# Mutational analysis of a minibinder against a GNAT family N-acetyltransferase

The starting design is a 90-residue minibinder that rests its strands and loops against the strands and adjoining loops of a GNAT family N-acetyltransferase. All structures and binding effects described here are computed, and none is measured.

Target sequence: MALRPLNSAERALLEHLLSAEFDGAAELRAQLDRTEVVGPWAPGSVSVDLRVDEPGRHTGPSRLAPVGAAVLDEDGEYIGELLLWTDDAGRTLSALEYAWVTDDMPTVLPPVEHIWLV

Starting design: GKIFNNTIQIDPDKDLPQIFEVLSLELRDGRYGVPVAFLDEKTEKPILTIKPIAIDLVEGVPEEVKVKDYLLTIVKTGDNITVTVTKLKN

A model of the two together, with the target as the first chain:
């Protein structure tokens, strides 16, 4: 399977998440230009596995980056979260997950303006 | 305000994965978004995220929520939100 670059929506969301103030955010943000999408978690899913082009590195434990990102609807109601997964104990981008509250799986990433960084 | 994650769990049913993550967000005073992600024991990659919920929590008062085949017991104690996950019978 061929890797693809981040699309514009994915890039915008990752930039937004990585603008948060947490230890390691700058190092993760520096990875964006060499981050590729491995594939979706399911057909039509906007949640994707990521791979950073970095020789010799192998995965250590996965963990969530400590960035809180609530997805809100037009009325300000919580409809989901963006979850930023890392490998190597927080040092390497490994997935972008949209965890949704609604009945149907979303097939489009929320726009940045609907994302509240906590 | 915000609550960054404390991964806390108790698995009284051995059918559940032994590793999971919780990232709880204070949405407004007293109301929290609570996702629970289960990890594959071998790869430590997510294999299941329980549909996140928005719930009102009062300090020290457990709230129970059913999500699919699971019962979540959620309690806030200071800076921590503890989620206990139990697989429901039937």
């Amino acid at each position: 399977m061929a890797l693809r670059p981040l699309n514009s929506a994915e890039r915008a969301l990752l930039e937004h998440l990585l603008s948060a103030e947490f230890d390691g955010a700058a190092e993760l943000r520096a990875q964006l230009d060499r981050t590729e999408v491995v594939g979706p978690w399911a057909p039509g899913s906007v949640s994707v596995d990521l791979r950073v082009d970095e020789p010799g590195r192998h995965t250590g434990p996965s963990r969530l980056a400590p960035v809180g990102a609530a997805v809100l609807d037009e009325d300000g109601e919580y409809i989901g979260e963006l979850l930023l997964w890392t490998d190597d104990a927080g040092r390497t981008l490994s997935a972008l997950e949209y965890a949704w509250v609604t009945d149907d799986m979303p097939t489009v990433l929320p726009p940045v303006e609907h994302i509240w960084l906590v | 305000g915000k609550i960054f994650n404390n991964t806390i769990q108790i698995d009284p049913d051995k059918d559940l994965p032994q590793i999971f993550e919780v990232l709880s967000l204070e949405l407004r005073d007293g109301r929290y978004g609570v996702p629970v992600a289960f990890l594959d024991e071998k790869t430590e990659k997510p294999i299941l995220t329980i549909k996140p919920i928005a719930i009102d929590l009062v300090e020290g008062v457990p709230e129970e929520v059913k999500v699919k085949d699971y019962l979540l017991t959620i309690v806030k104690t200071g800076d921590n939100i503890t989620v206990t996950v139990t697989k429901l019978k039937n």

Binder residues E21, A37, L39 and P46 gather around target W85, while binder L27, P52 and A54 meet target Y78. Binder L25 lies against target G68, A69, A70, E81 and V118, and binder P35 also touches E81. Binder K45 and K51 form salt bridges with target D87 and D103, and binder T49 hydrogen-bonds to target E97.

Each candidate mutates the incumbent, the best binder design so far, and is compared with it.

## 1. L to K at position 25

This variant's predicted affinity sinks far below the incumbent's. The leucine fills a largely nonpolar patch around target A70 and V118, and the lysine variant has no reliable pose. Burying a charge there is probably costly, despite nearby target E81.

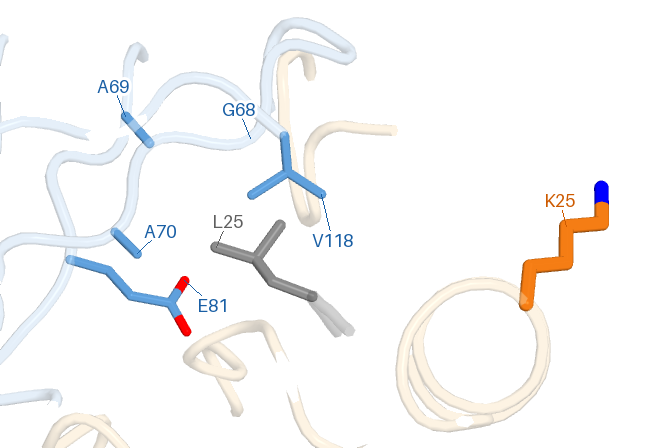
L to K at position 25, overlaid on the incumbent's pose, with the old side chain gray, the new one orange, and target G68, A69, A70, E81 and V118 blue. Here and below, any dashes link polar atoms that lie close in one sampled model; the text counts only contacts that most of the models share.

## 2. F to K at position 4, L to V at position 25

For this variant, modelled binding strength shrinks sharply, and its placement is uncertain. Binder F4 has no stable target contact, so lysine might disturb the binder's own fold, while branched valine may fit the L25 patch poorly. The effects cannot be separated.

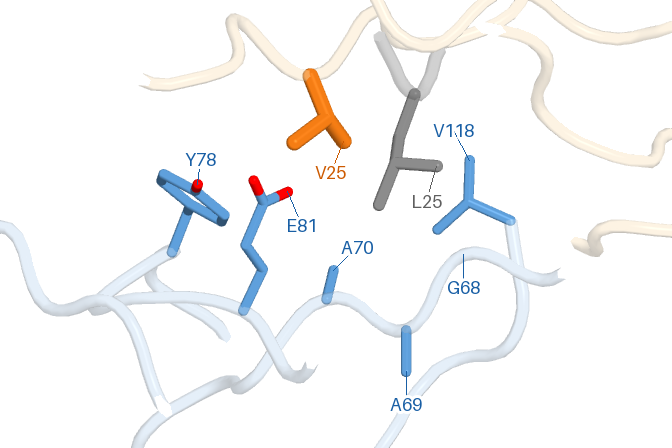
L to V at position 25, beside target G68, A70, E81 and V118.

## 3. K to D at position 45, A to I at position 54

The computed verdict is a large loss. Aspartate puts a like charge where binder K45 pairs with target D87, and isoleucine may crowd target Y78. No dependable pose emerges to distinguish these explanations.

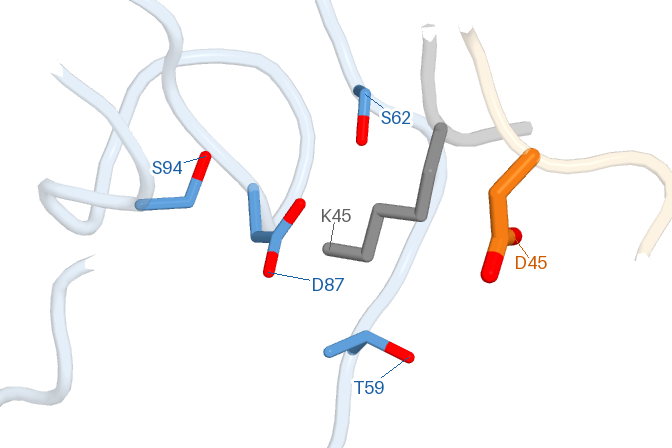
K to D at position 45, overlaid on the incumbent's pose near target S62 and D87.

## 4. E to R at position 21, V to A at position 34

Predicted affinity falls below the incumbent's, with no clear binding mode. Binder E21 lies against target L64 and W85, where a longer, positive side chain may fit badly. Binder V34 only grazes target Y78 and E81, but its mutation could also contribute.

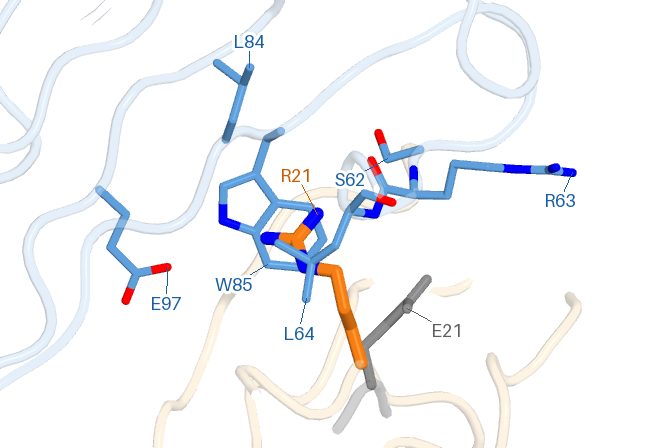
E to R at position 21, overlaid on the incumbent's pose near target R63, L64 and W85.

## 5. L to V at position 27

Expected binding strength drops steeply. Binder L27 reaches from a strand to target Y78, and the variant cannot be placed reliably. Both side chains are hydrophobic, which suggests that leucine's reach or shape matters.

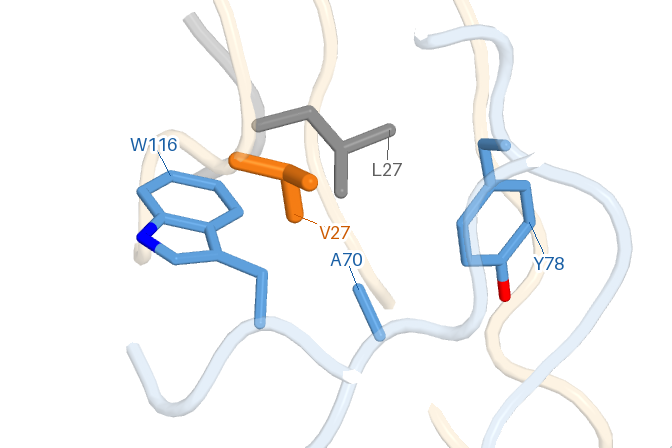
L to V at position 27, overlaid on the incumbent's pose near target A70, Y78 and W116.

## 6. E to W at position 44, K to Q at position 45

The verdict is a predicted loss, with the pose unresolved. In this binder loop, E44 touches target P61 and makes a backbone hydrogen bond to target S62. Tryptophan may be too bulky there, and neutral glutamine cannot keep the salt bridge to target D87.

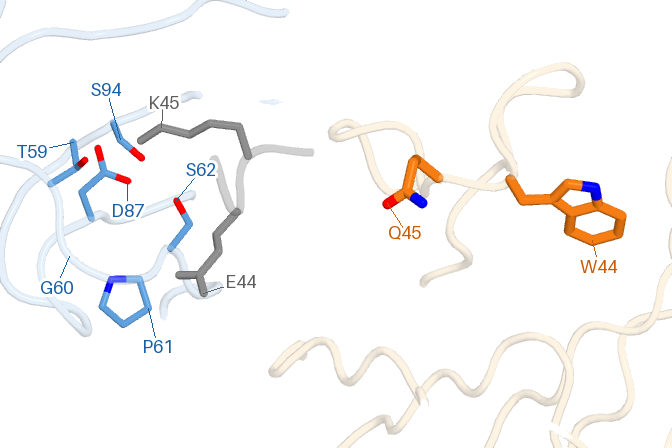
E to W at position 44 and K to Q at position 45, overlaid on the incumbent's pose near target P61, S62 and D87.

## 7. L to D at position 27, E to D at position 44

Computed affinity lands far below the incumbent's, and no convincing complex forms. A short, charged side chain probably replaces leucine poorly against target Y78, consistent with candidate 5. The effect of shortening binder E44 beside target P61 is not isolated.

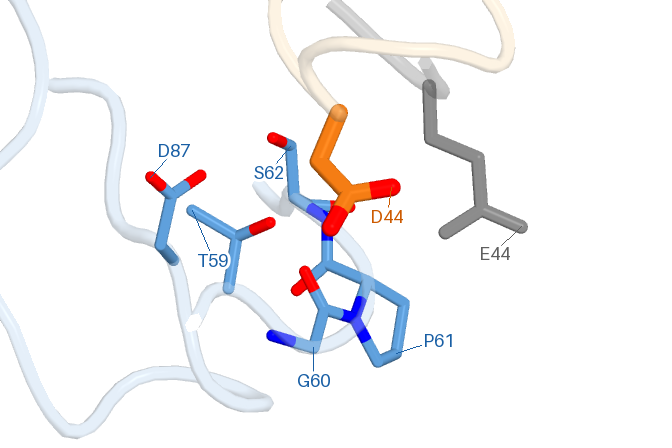
E to D at position 44, overlaid on the incumbent's pose near target P61 and S62.

## 8. R to P at position 28

Predicted binding strength grows, and this candidate becomes the incumbent. The arginine has no lasting target contact, whereas proline sits against target L72 and W116. Its nonpolar ring plausibly suits that surface and stiffens the loop. Binder R31 also gains a salt bridge with target E77, while binder L25 loses contact with target A70.

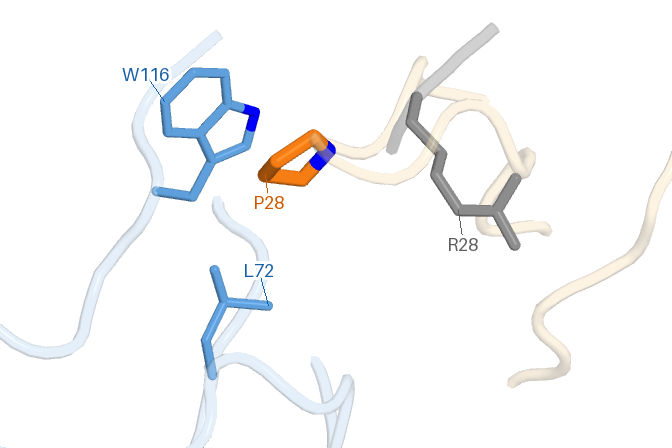
R to P at position 28, beside target L72 and W116.

## 9. P to D at position 35, T to D at position 49

The modelled verdict is a large loss, without a settled pose. Binder P35 contacts target E81 and L83, and binder T49 hydrogen-bonds to target E97 and touches A99. Each aspartate would face a glutamate, making repulsion a likely cause.

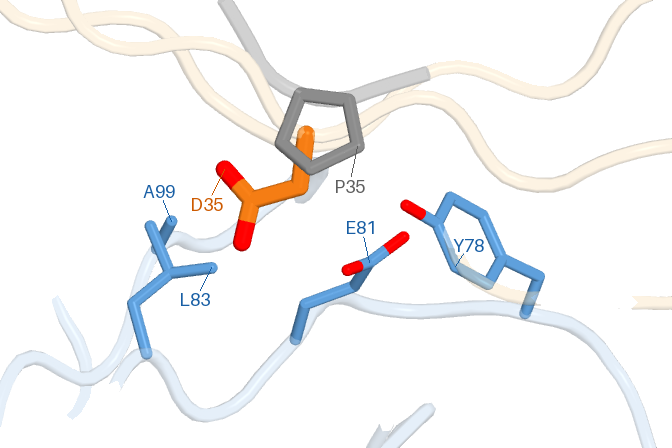
P to D at position 35, overlaid on the incumbent's pose near target E81 and L83.

## 10. E to S at position 44

This variant's expected affinity sinks below the incumbent's. The backbone hydrogen bond to target S62 persists, and binder K51 gains one to the backbone of target T102. These contacts do not explain the decline.

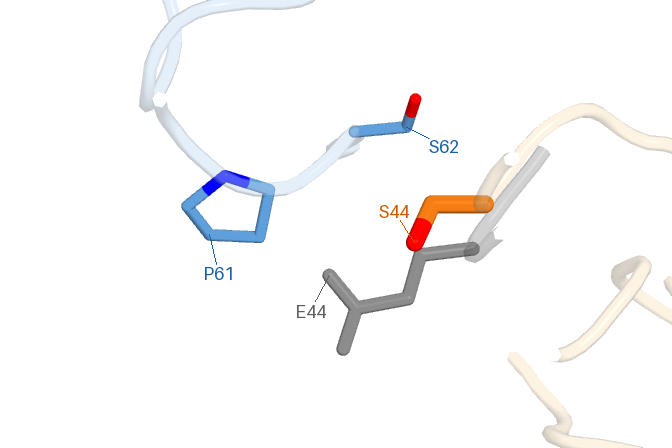
E to S at position 44, beside target P61 and S62.

## 11. L to A at position 25, I to P at position 53

Computed binding strength rises, and both mutations carry forward. Alanine keeps target V118 but gives up G68 and E81. Proline, like the isoleucine, only brushes target Y78, and now also grazes V101.

Binder K51 gains packing and a hydrogen bond with target Y78, and binder T49 settles against target E97. Binder I3, P28 and P52 lose contact with target G68, L72 and Y78, respectively. Proline may favorably reshape its loop, but neither mutation is tested alone.

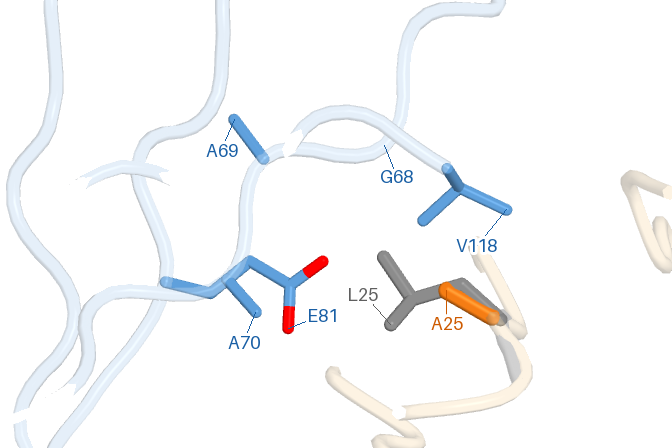
L to A at position 25, beside target G68, E81 and V118.

## 12. P to L at position 46

The predicted verdict is a heavy loss. Binder P46 nestles against target W41 and W85, and the leucine variant finds no well-defined position. Proline probably supplies both a compact fit against these rings and the loop's shape.

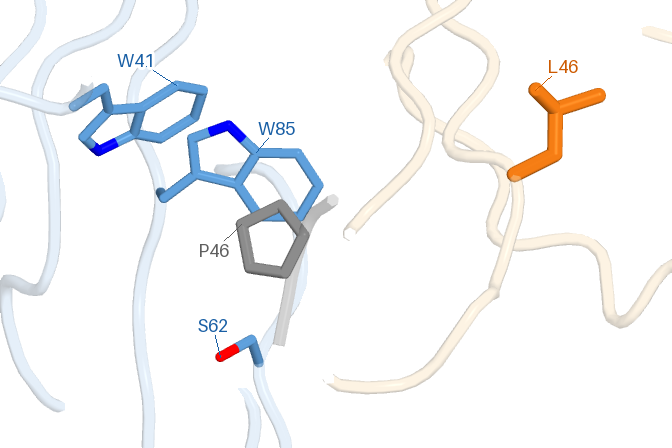
P to L at position 46, overlaid on the incumbent's pose near target W41 and W85.

## 13. L to K at position 23, P to R at position 35

Modelled affinity falls far below the incumbent's, and the pose is uncertain. Binder L23 skims the nonpolar target stretch from L64 to G68, as well as L83, which binder P35 also contacts. Either long, charged replacement could be unsuitable there.

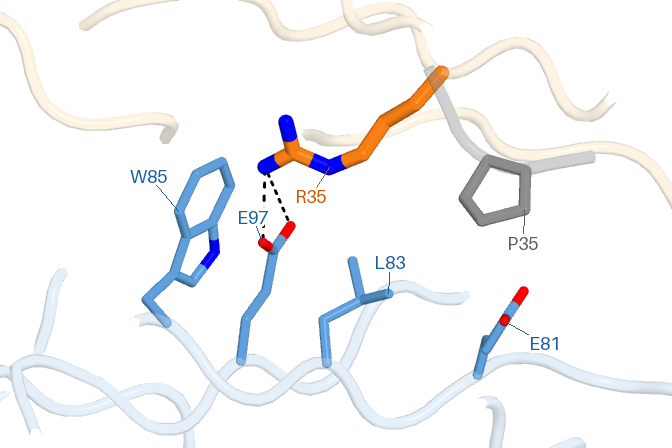
P to R at position 35, beside target E81, L83, W85 and E97.

## 14. P to Y at position 28, T to L at position 49

Predicted binding strength shrinks greatly, leaving no trustworthy pose. Tyrosine replaces the compact proline against target W116, and leucine's side chain cannot hydrogen-bond to target E97. Either change could account for the result.

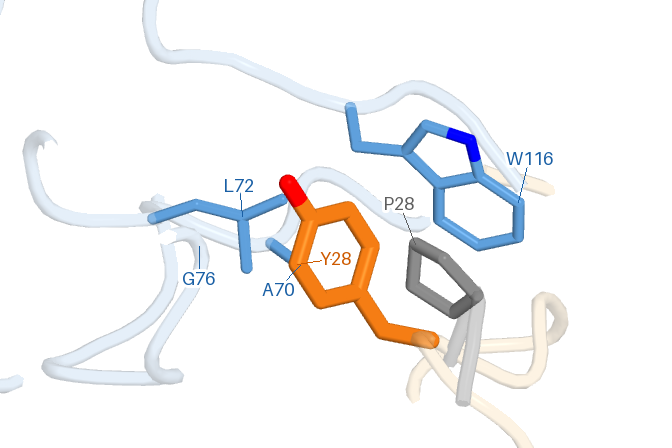
P to Y at position 28, overlaid on the incumbent's pose near target L72 and W116.

## 15. A to I at position 37

The computed verdict is a large loss. Isoleucine retains target W85 and adds L83, while binder K45 gains a hydrogen bond to target S62 and binder K51 reaches target E81. However, binder E21 loses its hydrogen bond to the target L64 backbone, and binder P35 and L39 part from target L83 and S62, respectively. The added bulk appears to displace its neighbors.

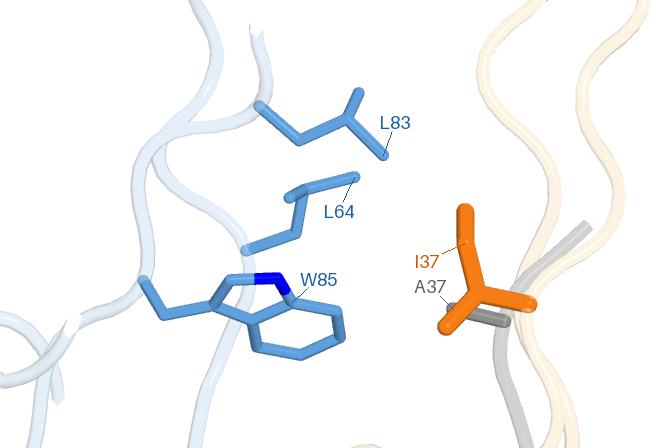
A to I at position 37, beside target L64, L83 and W85.

## 16. K to R at position 2, A to L at position 25

Predicted affinity rises above the incumbent's, and both mutations are kept. The restored leucine extends beyond alanine's contact with target V118 to G68, A70 and E81. Binder position 2 only grazes V118 with either residue, so fuller leucine packing is the likelier cause, though it is not isolated.

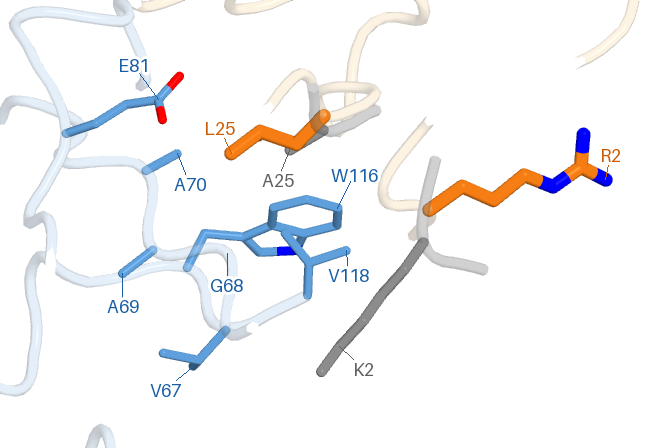
K to R at position 2 and A to L at position 25, beside target G68, A70, E81 and V118.

## 17. E to R at position 21, P to K at position 35

Expected binding strength shrinks sharply, and the binder has no reliable placement. Binder E21 lies against target R63, L64 and W85 and hydrogen-bonds to the L64 backbone. Arginine may break that bond and repel R63, while lysine may spoil the proline's fit against target E81 and L83.

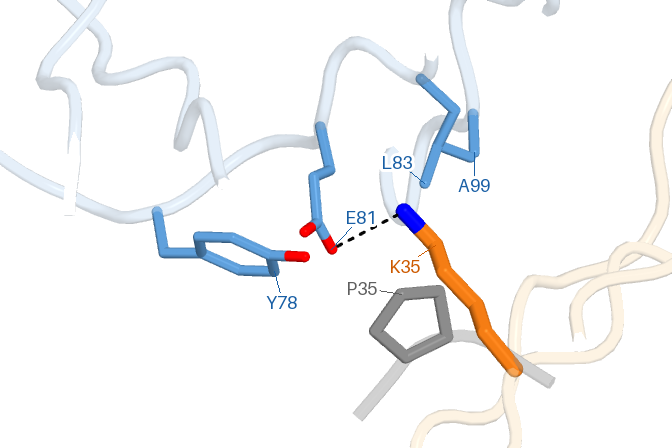
P to K at position 35, overlaid on the incumbent's pose near target E81 and L83.

## Final design and target preferences

Candidate 16 is the best overall, with predicted binding far stronger than the starting design's. Its net mutations are K to R at position 2, R to P at position 28 and I to P at position 53.

Final design: GRIFNNTIQIDPDKDLPQIFEVLSLELPDGRYGVPVAFLDEKTEKPILTIKPPAIDLVEGVPEEVKVKDYLLTIVKTGDNITVTVTKLKN

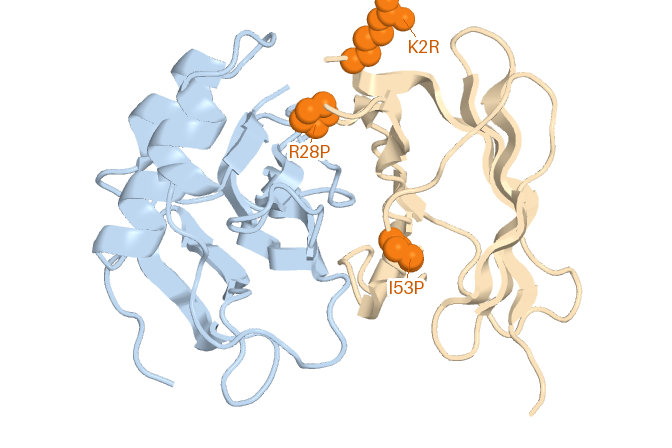
The final complex, with the target pale blue, the binder pale orange and side chains that differ from the start as orange spheres.

The predictions favor closely fitted nonpolar side chains on the binder: small A37 against target W85, P46 against target W41 and W85, L27 against target Y78, and P28 against target L72 and W116. Leucine appears preferable at binder position 25, although alanine is tolerated alongside P53.

They also favor keeping binder E44 and, on the weaker evidence of paired mutations, P35 and the polar links from binder E21, K45 and T49 to the target's L64 backbone, D87 and E97, respectively.

The single mutations to avoid are lysine at binder position 25, valine at 27, isoleucine at 37, serine at 44 and leucine at 46. Paired mutations further argue against arginine at 21 and either charge at 35.